# Shaping a minibinder against NCU-G1

A tryptophan sits just where a short acidic loop turns into a helix on the lysosomal protein NCU-G1. Around it lies a mostly helical surface of aromatic, aliphatic and polar side chains, the site for a 70-residue minibinder with three helices. All structures and outcomes here come from computation, and none has been measured in the lab.

The target sequence: MSKLSKEFTEKCKKFFEVNHETRDKLQSCIEENVNSDVNKRCKTLKSDYLFAISQTFCLPEYEAGVKCQKAAGDEWASRCFNENTVVGQCLEVTLKKLYRYGLENHTKNPNALPKKAEK

The starting binder: NPNYKFLMIALIFVRLKRYLEKNGIDIDETIEVVEKILKGPFDPTEEELEKRLEKLLKYIEENFPGFFDE

Predicted complex (target, then binder):
């Protein structure tokens, strides 16, 4: 079922009220760089937007990832692969839901999924 | 805060896992290579993290055709 829950819709509304500047800056950066280097040119703004999303929609997953990384030290990439994948899955699902929310409520939503991963 | 950069890496991991499963490629071997590329202190400098990301993206580009396609 692709319909957004009432609870999630209210969370989106509050999220965009708090984060409208970050959203708008990222959207403007994407529009200014439509031809090629969005991920390179808008990297910091994408990271800020993803961080804001993680704090609102993926906080337990984010915290579990950070906790694992601190415990794993130098081996964080392999030892925390599952925890990091869970964070990524939550971010990906949330980005798709935020895009749908924007379409249904006439609210701009940057599409932050990388087409071409950068450095 | 270097931790927000790992969120971009987390999205790459999800896409990489999907690519490997779709193409029947051994996930364990690929994870070992990715771990060696990303290995290092938990709190790297931004410059060090950028270098690791560049190596990861180069590895993916060289070994997984179509990964970056839409």
């Amino acid at each position: 079922m692709s319909k957004l829950s009432k609870e999630f819709t209210e969370k989106c509304k509050k999220f965009f009220e708090v984060n409208h500047e970050t959203r708008d800056k990222l959207q403007s950066c994407i529009e200014e760089n439509v031809n090629s280097d969005v991920n390179k040119r808008c990297k910091t703004l994408k990271s800020d937007y993803l961080f804001a999303i993680s704090q609102t929609f993926c906080l337990p997953e984010y915290e579990a990832g950070v906790k694992c990384q601190k415990a794993a030290g130098d081996e964080w990439a392999s030892r925390c692969f599952n925890e990091n994948t869970v964070v990524g899955q939550c971010l990906e699902v949330t980005l798709k839901k935020l895009y749908r929310y924007g379409l249904e409520n006439h609210t701009k939503n940057p599409n932050a999924l990388p087409k071409k991963a950068e450095k | 805060n270097p931790n927000y950069k790992f969120l971009m890496i987390a999205l790459i991991f999800v896409r990489l896992k999907r690519y490997l499963e779709k193409n029947g490629i051994d996930i364990d071997e690929t994870i070992e290579v990715v771990e060696k590329i990303l290995k290092g202190p938990f709190d790297p400098t931004e410059e060090e993290l950028e270098k690791r990301l560049e190596k990861l993206l180069k590895y993916i580009e060289e070994n997984f055709p179509g990964f970056f396609d839409e």

At the start, the binder's first helix lies across the target's Leu50, Phe51, Tyr62, Val87 and Leu91, while its second helix reaches Trp76, Ala77, Ser78 and Phe81. Each round makes one or more mutations in the template, meaning the best design so far, and is compared with it. Mutations are always in the binder.

Round 1. Tyr4 to Phe leaves the ranking about where it was. In the first helix, tyrosine rests against the target's Ser47 and Phe51, while phenylalanine keeps only Ser47. The hydroxyl seems to matter little, and the template keeps Tyr4.

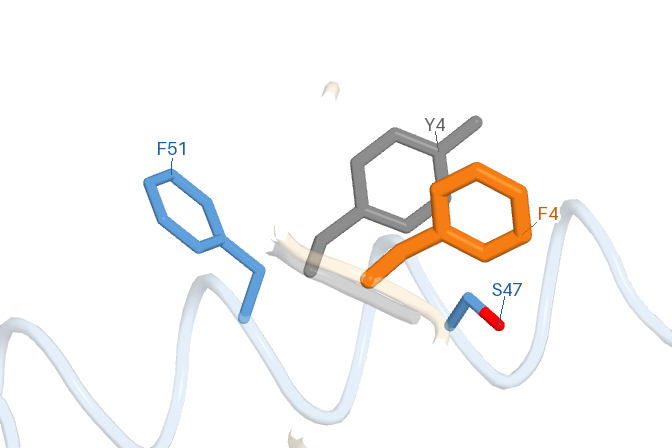
Tyr4 to Phe beside Ser47 and Phe51, with the old side chain in gray, the new one in orange and target residues in blue. Dashes in these pictures mark polar contacts in a single prediction; the text follows the consensus of the predictions, so the two can differ.

Round 2. Glu35 to Gln comes out ahead in the prediction. The glutamate, in the second helix, simply leans on the target's Ser78. Glutamine hydrogen-bonds to that serine and to the backbone of Asp74, Ala77 and Ser78, and also touches Glu75. The likely explanation is that an amide can donate hydrogen bonds as well as accept them, and brings no negative charge to an acidic loop. Gln35 joins the template.

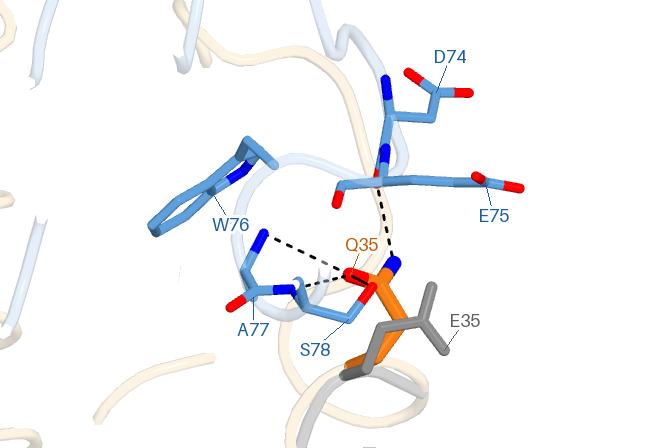
Glu35 to Gln, with the target stretch from Asp74 to Ser78.

Round 3. Tyr4 to Leu, Met8 to Gln, Phe13 to Tyr and Phe42 to Tyr together give a poorer predicted binder. Leu4 touches the target's Ser47 and Phe51, Gln8 only grazes the surface as methionine did, and the loop residue Tyr42 stays on Gln69 and Lys70. Tyr13 keeps Phe81 and Asn84, trading packing on Ala77 for a hydrogen bond to its backbone. These modest changes do not explain the decline, and the set is dropped.

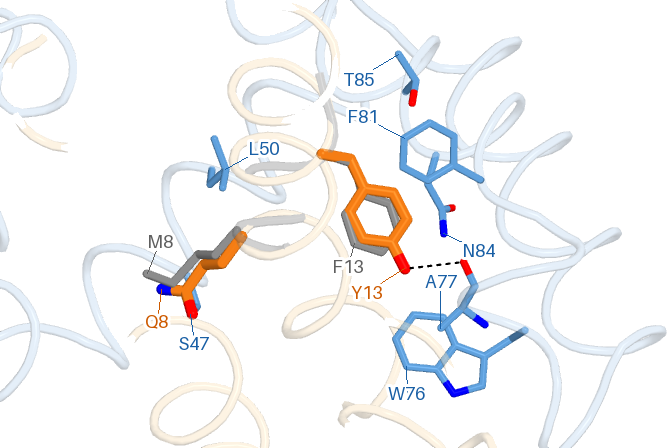
Phe13 to Tyr and Met8 to Gln, with target residues including Ser47, Leu50, Ala77, Phe81 and Asn84.

Round 4. With Tyr4 to Met, Gln35 to Asn and Leu38 to Ile, the design ranks lower. Met4 moves from the target's Ser47 to Phe51, and Ile38 retains leucine's contacts with Trp76 and Ala77. The shorter Asn35 bonds to Glu75 and Ser78 but no longer to the backbone of Asp74 or Ala77, and the binder's Gly40 loses its backbone bond to Asp74. A looser hold on the loop may be the cost, though no mutation is isolated. The template stands.

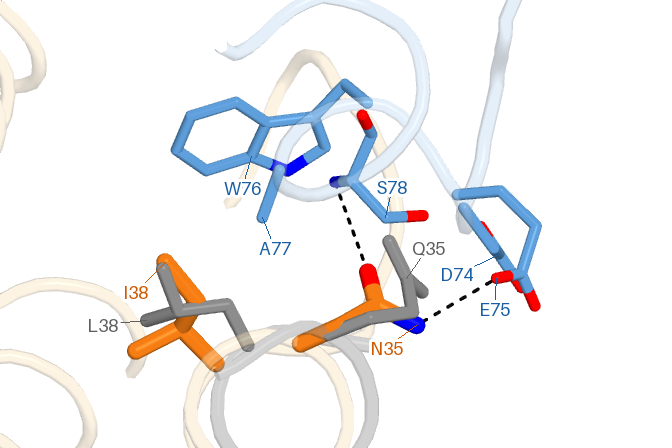
Gln35 to Asn and Leu38 to Ile near Asp74, Glu75, Trp76, Ala77 and Ser78.

Round 5. Lys5 to Tyr, Phe6 to Tyr, Leu7 to Phe and Gln35 to Asp are together predicted to diminish binding. Tyr5 replaces a like-charge encounter with the target's Lys43 with a hydrogen bond, Tyr6 adds one to Asn84, and Phe7 keeps all of leucine's partners. However, Asp35 gives up the backbone bonds to Asp74 and Ala77 and returns a negative charge to the acidic loop, while the binder's Leu11 slips off Leu50 and Leu91. Those losses may outweigh the gains. None of the mutations is kept.

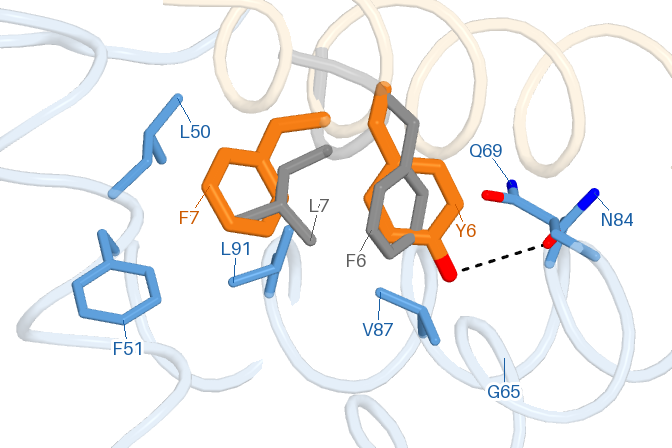
Leu7 to Phe and Phe6 to Tyr among target residues including Leu50, Phe51, Gln69, Asn84 and Leu91.

Round 6. Phe6 to Met makes no real difference to the prediction. The ring lies against the target's Tyr62 and Gln69, whereas the flexible methionine settles on Trp76. This position apparently does not need an aromatic group, but the template is unchanged.

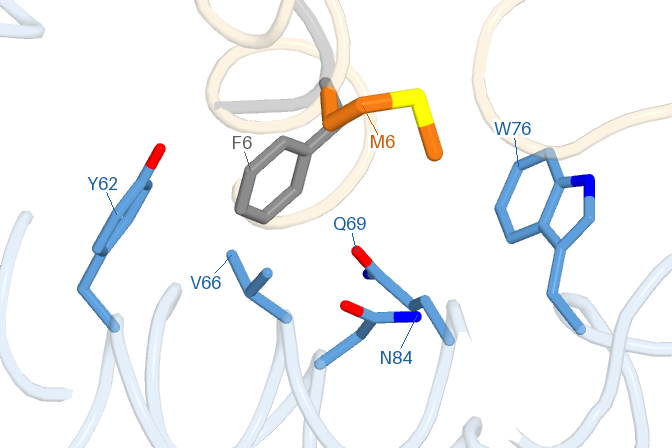
Phe6 to Met, with Tyr62, Val66, Gln69, Trp76 and Asn84.

Round 7. For Lys39 to Arg, the predicted result is a tie. Lysine, in the loop after the second helix, only brushes the target's Asp74. Arginine packs against it and forms a salt bridge with Glu75. Such pairs often add little when exposed to water, which may be the case here. Lys39 stays.

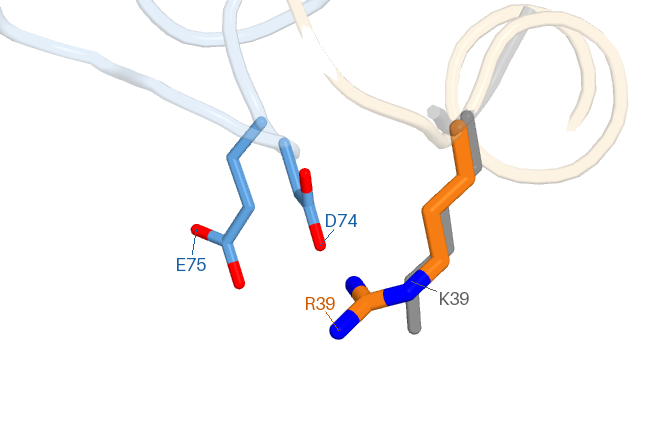
Lys39 to Arg next to Asp74 and Glu75.

Round 8. Phe13 to Leu, Ile27 to Met and Leu38 to Pro make a design that is less likely to bind, by the model. The binder shifts on the target. Leu13 loses Ala77 and Phe81, touching Trp76 and Asn84, and Met27 scarcely reaches the Phe81 that isoleucine packed against. Pro38, a poor fit for a helix, trades packing on Trp76 and Ala77 for a backbone bond to Trp76. Thinner cover over this hydrophobic patch is a plausible cause, and the set is discarded.

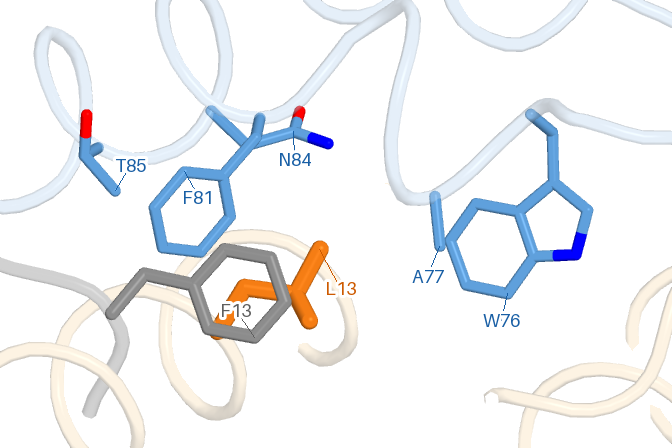
Phe13 to Leu, with Trp76, Ala77, Phe81, Asn84 and Thr85.

Round 9. The combination of Leu7 to Ile, Ile9 to Leu and Gln35 to Met falls far behind in the prediction. Ile7, branched close to the backbone, loses the target's Phe51 and Ser54, while Leu9 stays on Trp76. Met35 retains only a touch on Ser78, with none of glutamine's hydrogen bonds. Either loss could contribute, and the template remains as it was.

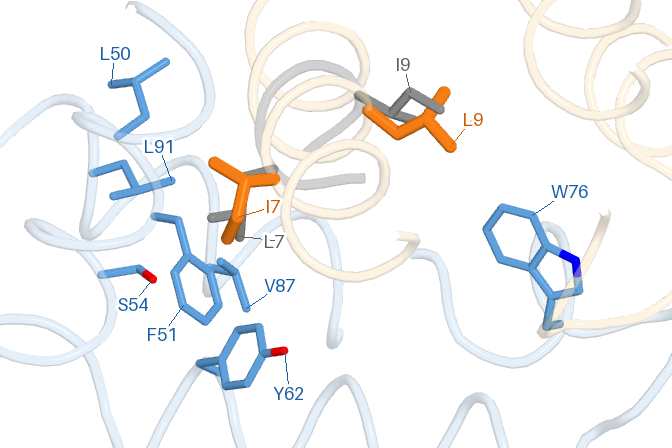
Leu7 to Ile and Ile9 to Leu, with target residues including Leu50, Phe51, Ser54, Tyr62 and Trp76.

Round 10. Lys39 to Asp ranks far lower. Where lysine grazed the target's Asp74, aspartate touches Glu75 and hydrogen-bonds to Ser78 and the backbone of Ala77 and Ser78. Meanwhile, the binder's Ile9, Phe13 and Lys17 lose contacts with Trp76, Ala77 and Phe81, respectively. Since lysine and arginine perform alike, the charge reversal beside an acidic loop is the probable problem, despite the new bonds. Lys39 is retained.

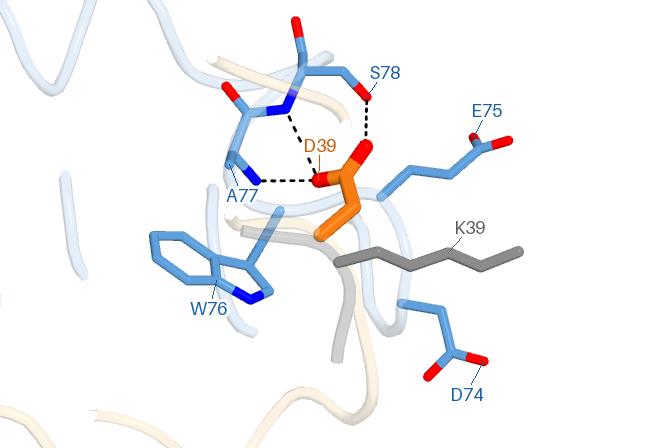
Lys39 to Asp beside the target residues Asp74 through Ser78.

Round 11. Asn1 to Asp, Asn3 to Arg and Phe6 to Met yield a better predicted binder. Neither asparagine had a steady contact. Arg3 now forms a salt bridge with the target's Asp48 and rests on Phe51, although Asp1 puts a like charge near Asp48. Met6 keeps phenylalanine's Tyr62 and Gln69 and adds Gly65. Met6 alone was neutral, so the new reach at position 3 may help, but it is not tested separately. All three mutations enter the template.

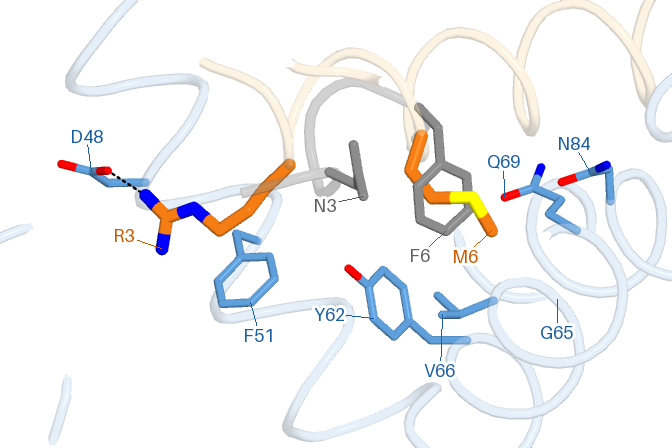
Phe6 to Met and Asn3 to Arg, with target residues including Asp48, Phe51, Tyr62, Gly65 and Gln69.

Round 12. Arg3 to Gln, Leu7 to Phe, Ala10 to Asn and Leu11 to Phe are jointly predicted to boost binding. Gln3 gives up the salt bridge but stays on the target's Phe51. Phe7 takes over leucine's contacts with Leu50, Phe51, Ser54, Tyr62 and Leu91, and Phe11 extends beyond Leu91 to Leu50 and Glu92. Asn10 keeps alanine's contact with Val87 and adds a hydrogen bond to Asn84. Fuller packing and the new bond may both help, though Phe7 also appeared in the losing set of round 5. The whole group is carried forward.

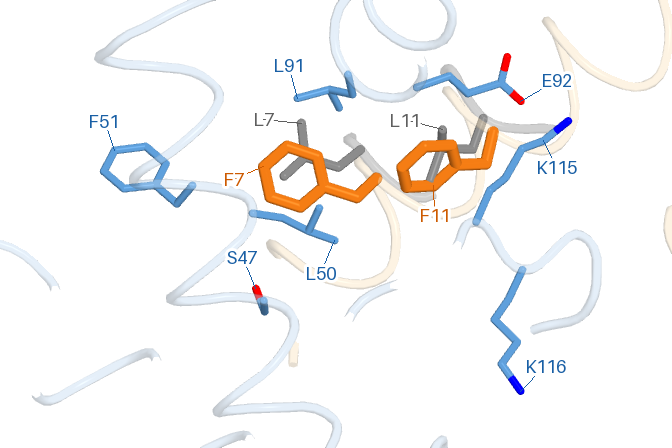
Leu7 to Phe and Leu11 to Phe, with target residues including Leu50, Phe51, Leu91 and Glu92.

Round 13. After Tyr4 to His, Gln35 to His, Gly40 to Arg and Phe42 to Ser, the design is much less likely to bind, by the model. It cannot be placed reliably on the target, so its new contacts are unknown. In the template, Tyr4 lies on the target's Lys43 and Ser47, Gln35 bonds to the acidic loop, Gly40 makes backbone bonds to Asp74 and Trp76, and Phe42 covers Gln69 and Trp76. Disturbing so much around that loop at once may be too costly. The set is dropped.

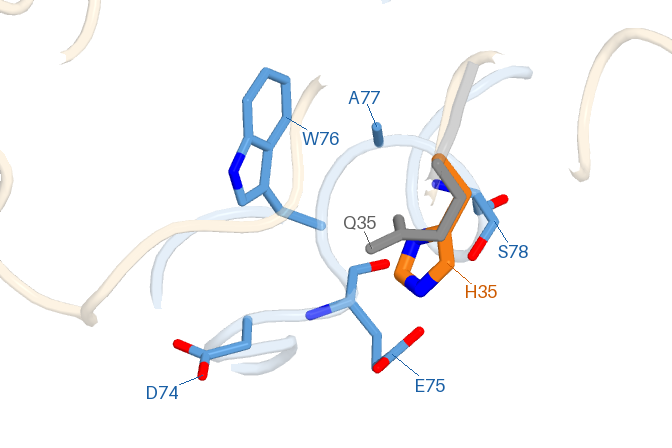
Gln35 to His, with the variant laid onto the template's pose beside Asp74 through Ser78.

Round 14. Gln35 to Met, this time alone, is a far poorer predicted binder. Methionine still touches the target's Ser78, but the hydrogen bonds to Glu75, Ser78 and the nearby backbone vanish, as does the bond between the binder's Asn10 and Asn84. The two side chains have similar reach, which points to the amide as the important feature. It also suggests that Met35 could account for much of the fall in round 9. Gln35 stays.

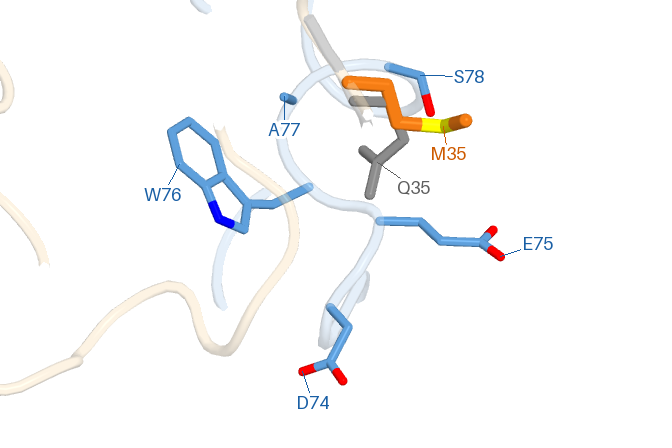
Gln35 to Met against Asp74, Glu75, Trp76, Ala77 and Ser78.

Round 15. Phe68 to Val ranks level with the template. Neither side chain makes steady target contact from this loop near the binder's end, which fits the lack of change. Phe68 is kept.

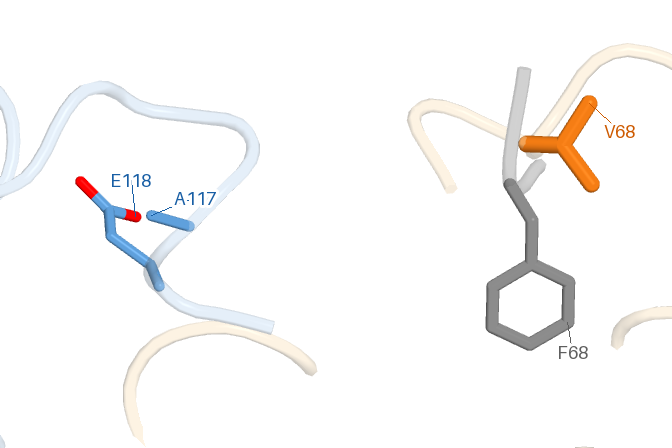
Phe68 to Val, with the target's Ala117 and Glu118.

Round 16. Phe13 to Gly, Arg18 to Met and Val34 to Ile come out far behind in the prediction. No dependable binding position emerges. Glycine removes the ring that covered the target's Ala77, Phe81 and Asn84 and may weaken the first helix, while methionine cannot reproduce arginine's salt bridge with Glu92. Val34 had only skimmed Ala77. The first two mutations are the likelier causes, but their effects cannot be separated, and none is kept.

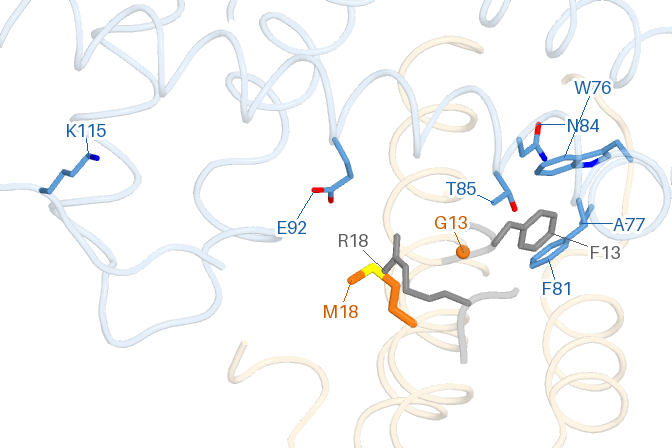
Phe13 to Gly and Arg18 to Met, with target residues including Ala77, Phe81, Asn84 and Glu92.

The best design overall is the template from round 12. It ranks far higher than the start, and its interface is predicted with confidence. It carries Asp1, Gln3, Met6, Phe7, Asn10, Phe11 and Gln35.

Its sequence: DPQYKMFMINFIFVRLKRYLEKNGIDIDETIEVVQKILKGPFDPTEEELEKRLEKLLKYIEENFPGFFDE

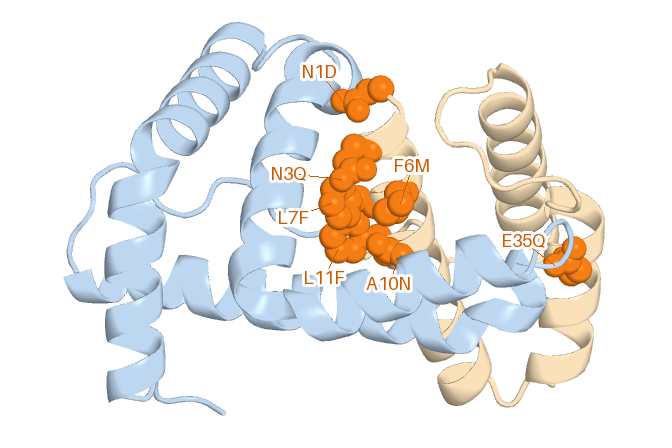
The final complex, with the target in pale blue, the binder in pale orange and side chains that differ from the start as orange spheres.

What does this target want? Most clearly, the predictions favor glutamine at binder position 35, a neutral amide long enough to bond with the target's backbone from Asp74 to Ser78. Beside it, they favor lysine or arginine at 39, facing Asp74 and Glu75. The best design also keeps Gly40 bonded to that loop and surrounds Trp76 with the hydrophobic Ile9, Leu38, Phe42 and Leu49.

Along the first helix, the favored pattern is large hydrophobic side chains at 7 and 11 over the target's Leu50 and Leu91, Phe13 against Phe81, Asn10 bonding to Asn84, and Arg18 paired with Glu92. These preferences rest on contacts and grouped mutations, so they are less certain. Positions 4, 6 and 68 tolerate the single substitutions tried. The predictions argue against methionine at 35 and acidic residues at 35 or 39, and more tentatively against shortening the side chain at 35, shrinking Phe13 or placing proline at 38.